Biochemist: The target is large ribosomal subunit protein eL18 from a Candidatus Bathyarchaeota archaeon.

Target sequence: MKLGKSNPILIETIKILRNTAKSRKKRVWDAIANKLEKPGDIRIVNVSKLDKYLNDGDIAVVPGKVLGGGSISKRVTVAALAFSAKAKSKIESAGGRCISLRKLIEENPDGSYVKIIG

Starting nanobody, numbered sequentially along the chain: QVQLVESGGGLVQPGGSLRLSCAASGFTIKIFNMGWYRQAPGKQRELVARFGTGGYTYYADSVKGRFTISGDNAKNTVYLQMNSLKPEDTAVYYCNAFAIGGSPGGGYYDYWGQGTQVTVSS

Structural biologist: All the complexes are computer models, so every binding outcome is a prediction rather than a measurement.

Biochemist: The first mutant is Y56R/D110P. What do the original residues touch?

Structural biologist: The binder's Tyr56, in CDR2, rests against target Glu107. Its Asp110, in CDR3, hydrogen-bonds to target Ser23 and forms a salt bridge with target Arg24. The mutant is a poorer predicted binder, with no reliable placement on the target. Proline cannot replace that charge pair, though either swap could be responsible.

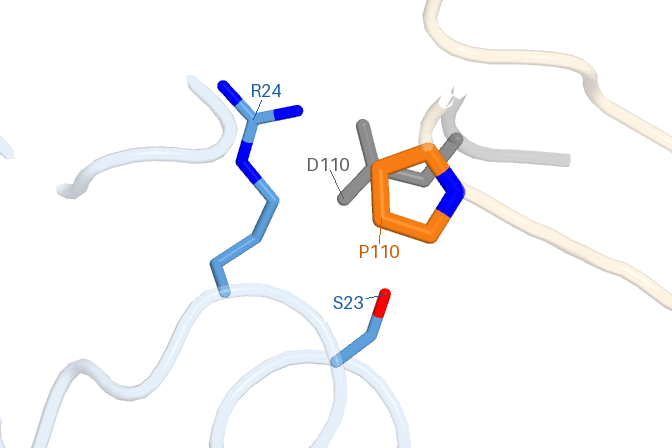
D110P overlaid on the earlier pose near target Ser23 and Arg24, with the old side chain gray, the new one orange and target residues blue. Only one of the repeated predictions is pictured each time, with dashes for its possible hydrogen bonds; the description keeps to bonds found in a majority of the models.

Biochemist: What about D110Y alone, at that same partner of target Ser23 and Arg24?

Structural biologist: This too is a poorer predicted binder than the start, and its position is uncertain. Tyrosine is bulky and neutral, whereas the target's arginine probably favors a compact acid.

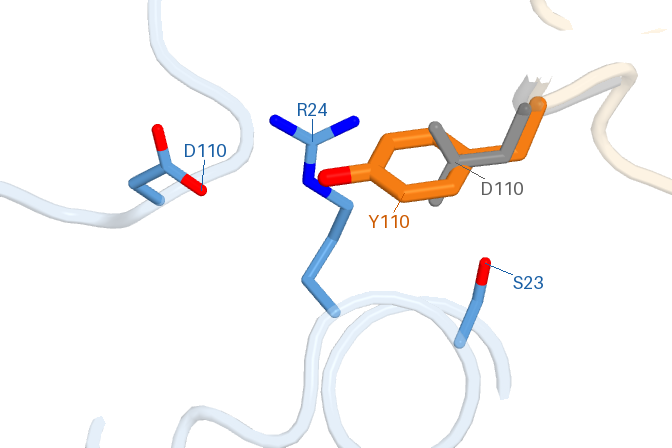
D110Y overlaid on the earlier pose, with target Ser23, Arg24 and Asp110.

Biochemist: And Y58F/F98R?

Structural biologist: The binder's Tyr58, in CDR2, only grazes target Tyr113, while Phe98, in CDR3, lies against target Arg24 and Pro109. The pair gives a poorer predicted binder with no dependable pose. A positive charge beside target Arg24 may be unwelcome, but the swaps are not separated here.

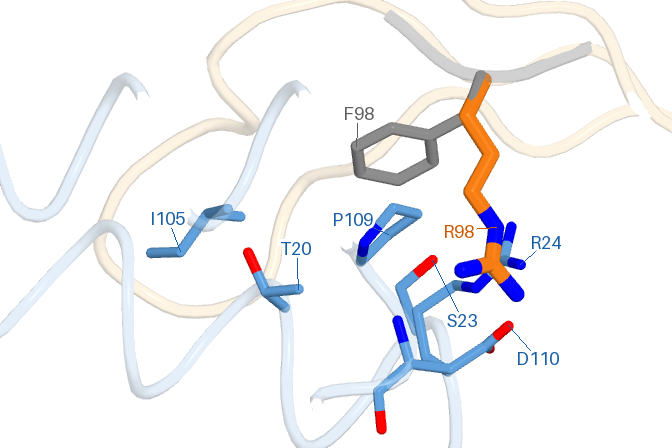
F98R overlaid on the earlier pose, with target Thr20, Ser23, Arg24, Ile105, Pro109 and Asp110.

Biochemist: How does G101A/Y108I fare?

Structural biologist: Both sit in CDR3, where Gly101 brushes target Arg102 and Tyr108 leans on target Asn19. This is a far better predicted binder and becomes the current lead. Ala101 lightly touches target Glu12 and Arg102, Ile108 keeps the Asn19 contact, and binder Phe98 trades target Arg24 for Thr20. A smaller hydrophobic side chain may fit the helix better, and alanine may steady the loop, but neither can take sole credit.

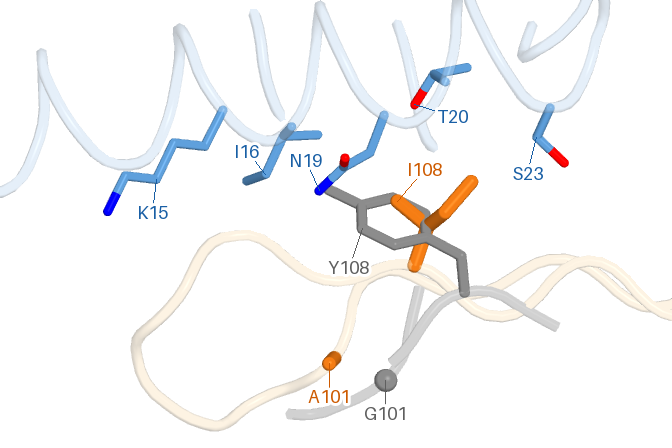
Y108I and G101A, with target Lys15, Ile16, Asn19, Thr20 and Ser23.

Biochemist: On that background, what does F98D/I108N do?

Structural biologist: The binder's Phe98 now covers target Thr20, Ile105, Glu106 and Pro109, and Ile108 meets target Asn19. The result is a much poorer predicted binder, with no trustworthy pose. Making both residues polar probably sacrifices nonpolar packing, and aspartate would also sit near the target's acidic Glu106.

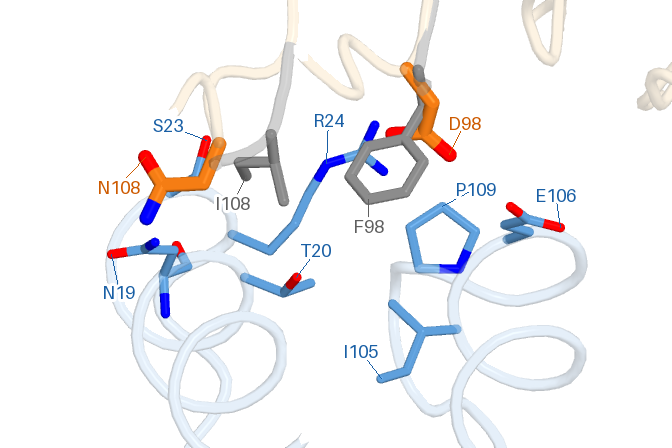
F98D and I108N overlaid on the earlier pose, with target Asn19, Thr20, Ser23, Arg24, Ile105, Glu106 and Pro109.

Biochemist: Next is F32A, in CDR1.

Structural biologist: The binder's Phe32 has no consistent contact with the target. The mutant is a far poorer predicted binder and cannot be placed reliably. Contacts do not explain this; the ring may support the nanobody's own loops.

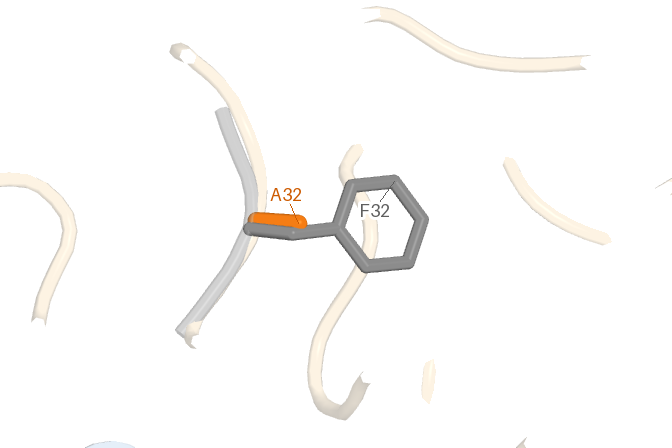
F32A overlaid on the earlier pose, with no target residue near enough to draw.

Biochemist: What about F98R by itself?

Structural biologist: It replaces the ring lying across target Thr20, Ile105, Glu106 and Pro109. That alone makes a much poorer predicted binder than the current lead, without a settled pose. This largely nonpolar patch seems ill suited to a flexible, charged side chain.

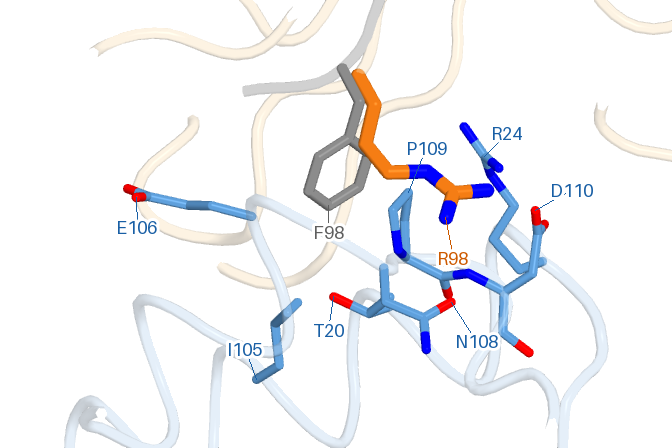
F98R overlaid on the earlier pose, with target Thr20, Arg24, Ile105, Glu106, Asn108, Pro109 and Asp110.

Biochemist: And G52R, in CDR2?

Structural biologist: The binder's Gly52 makes no steady target contact. With arginine it is a better predicted binder, and this becomes the current lead. Arg52 shows no persistent contact in this model either, so attraction to the nearby target Glu106 is only a possible explanation.

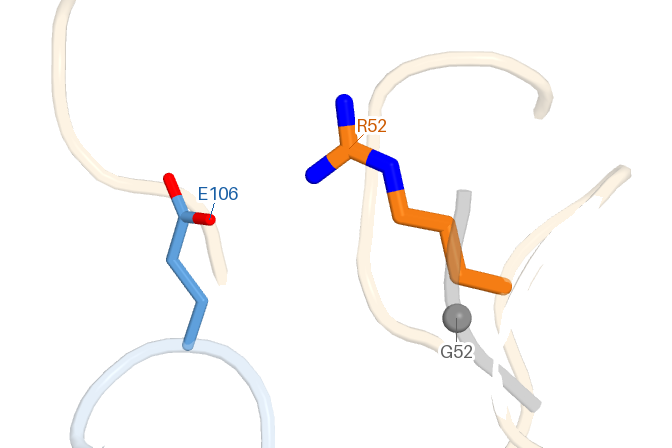
G52R, with target Glu106.

Biochemist: With Arg52 carried forward, how does F98R/A101S do?

Structural biologist: The binder's Phe98 sits on target Thr20, Ile105 and Pro109, and Ala101 skims target Arg102. We get a far poorer predicted binder whose placement is unresolved. F98R was damaging enough alone, so this says little about serine.

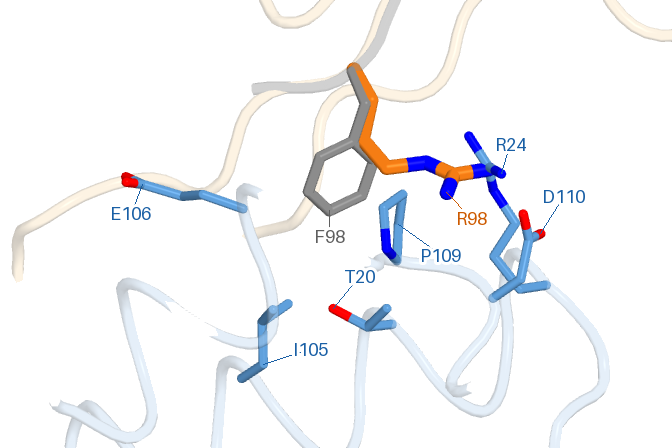
F98R overlaid on the earlier pose, with target Thr20, Arg24, Ile105, Glu106, Pro109 and Asp110.

Biochemist: What about F98Q/S103N?

Structural biologist: That changes the same ring, along with CDR3's Ser103, which just reaches target Glu12. Again the mutant is a much poorer predicted binder with no convincing pose. Glutamine is neutral, hinting that losing the ring matters even without added charge, although S103N may contribute.

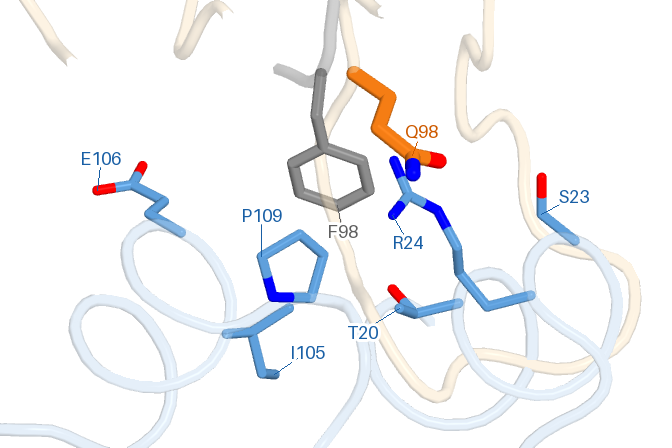
F98Q overlaid on the earlier pose, with target Thr20, Ser23, Arg24, Ile105, Glu106 and Pro109.

Biochemist: Then comes R50I/I108L.

Structural biologist: The binder's Arg50, in CDR2, presses against target Pro109, close to the like charge of target Arg24. Ile108 contacts target Asn19 and Thr20. Together the swaps yield a poorer predicted binder. Leu108 keeps both contacts, but Ile50 only grazes target Glu107 and Pro109, and binder Phe98 loses target Thr20. Looser packing may outweigh any relief from repulsion, though I cannot apportion the effect.

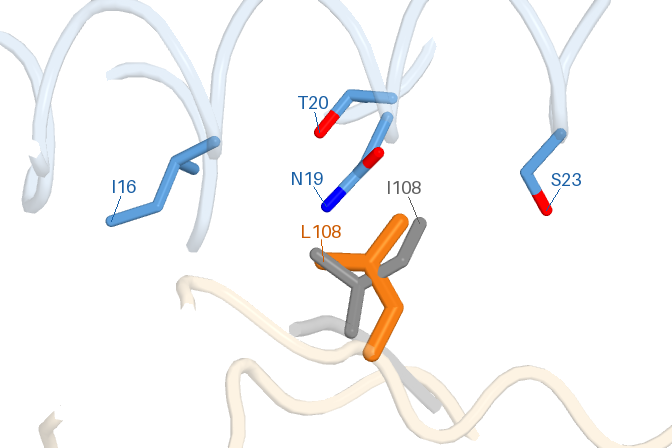
I108L, with target Ile16, Asn19, Thr20 and Ser23.

Biochemist: How does D110Y behave in the current lead?

Structural biologist: The binder's Asp110 still pairs with target Ser23 and Arg24. Here tyrosine makes a far poorer predicted binder, with no reliable pose. The swaps gained elsewhere apparently cannot make up for losing this polar anchor.

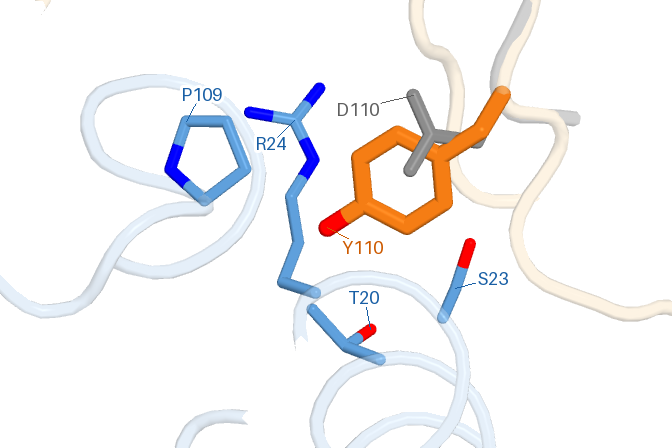
D110Y overlaid on the earlier pose, with target Thr20, Ser23, Arg24 and Pro109.

Biochemist: And F32A on this background?

Structural biologist: The binder's Phe32 still lacks a steady target contact. Once more, alanine gives a much poorer predicted binder. It makes no steady contact itself, but the pose shifts. Binder Asn33 loses its hydrogen bond to the backbone of target Glu106, binder Tyr37 its packing against target Asp110, and binder Ile108 its contact with target Thr20. That fits an indirect, structural role for the ring.

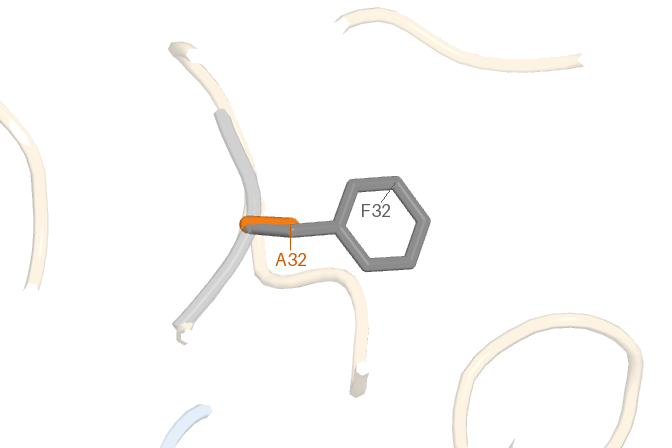
F32A with the old binder laid onto the new pose, and no target residue near enough to draw.

Biochemist: What does I108T do?

Structural biologist: The binder's Ile108 spans target Asn19 and Thr20. The threonine version is a far poorer predicted binder. It retains only Asn19, and a new hydrogen bond from the backbone of binder Gly105 to that residue does not compensate. Threonine is branched like isoleucine but smaller and more polar, so nonpolar bulk probably matters here.

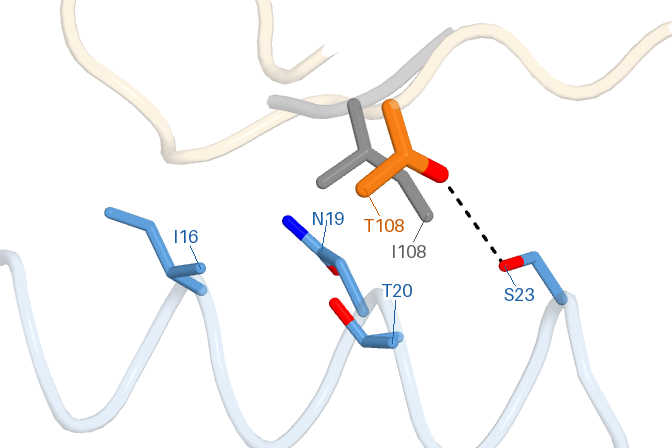
I108T, with target Ile16, Asn19, Thr20 and Ser23.

Biochemist: And G55K, in CDR2?

Structural biologist: The binder's Gly55 has no regular target contact. Lysine makes a better predicted binder, which becomes the current lead. Lys55 has no steady partner either, but binder Arg50 gains hydrogen bonds to the backbone of target Glu106 and Glu107. Binder Asn33 now rests against Glu106 instead of hydrogen-bonding to it, and binder Ile100 loses target Ile105. The benefit may be indirect, through loop shape or attraction to this acidic stretch.

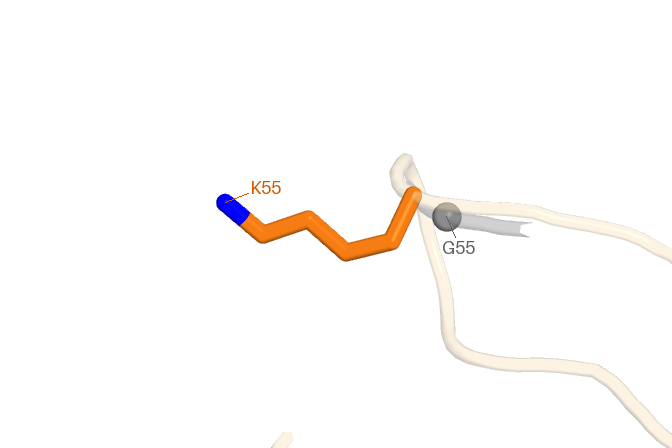
G55K, with no target residue near enough to draw.

Biochemist: What happens with R52P?

Structural biologist: In the current lead, the binder's Arg52 forms a salt bridge with target Glu106. Proline leaves a poorer predicted binder. It has no steady contact, binder Arg50 loses both backbone hydrogen bonds, and binder Asn33 returns from packing to hydrogen bonding. Binder Ile100 regains target Ile105, and the backbone of binder Ala101 bonds to target Arg102, but these appear insufficient. With arginine ahead of both glycine and proline, its charge probably helps.

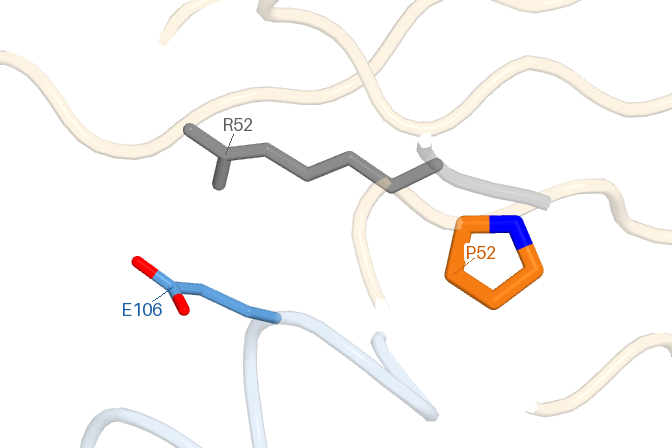
R52P, with target Glu106.

Biochemist: Which design comes out best overall?

Structural biologist: The one carrying G52R/G55K/G101A/Y108I. It is a far better predicted binder than the start, and its interface is modeled with confidence.

Its sequence is: QVQLVESGGGLVQPGGSLRLSCAASGFTIKIFNMGWYRQAPGKQRELVARFRTGKYTYYADSVKGRFTISGDNAKNTVYLQMNSLKPEDTAVYYCNAFAIAGSPGGGIYDYWGQGTQVTVSS

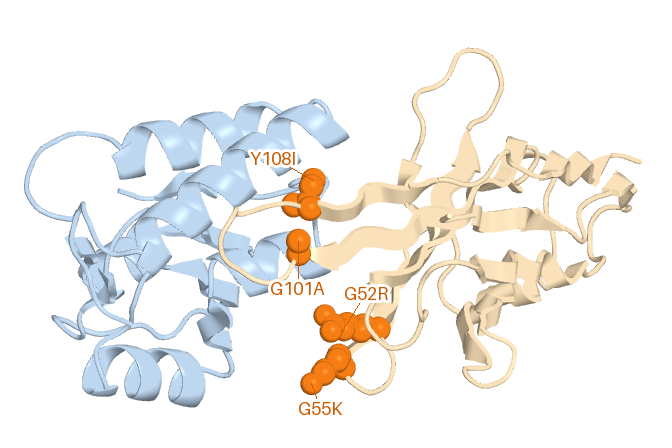
The whole final complex, with the target pale blue, the binder pale orange and side chains that differ from the start as orange spheres.

Biochemist: So what does this target want from a binder?

Structural biologist: The predictions favor a hydrophobic CDR3 against the target's helices. Binder Phe98 covers target Thr20, Ile105, Glu106 and Pro109, Ile108 meets target Asn19 and Thr20, and the unvaried Ile100 lies against target Ile16, Arg102 and Glu106.

They also favor matched charges around that core. Binder Asp110 engages target Ser23 and Arg24, while binder Tyr37 and Asn96 also hydrogen-bond to that arginine. In CDR2, basic residues suit the target's Glu106 and Glu107, with Arg52 forming a salt bridge, Arg50 bonding to the backbone and Lys55 apparently helping indirectly.

In the binder, the models argue against polar or charged residues at 98, small polar ones at 108, losing the acid at 110, proline at 52, and trimming Phe32, which seems to matter without touching the target.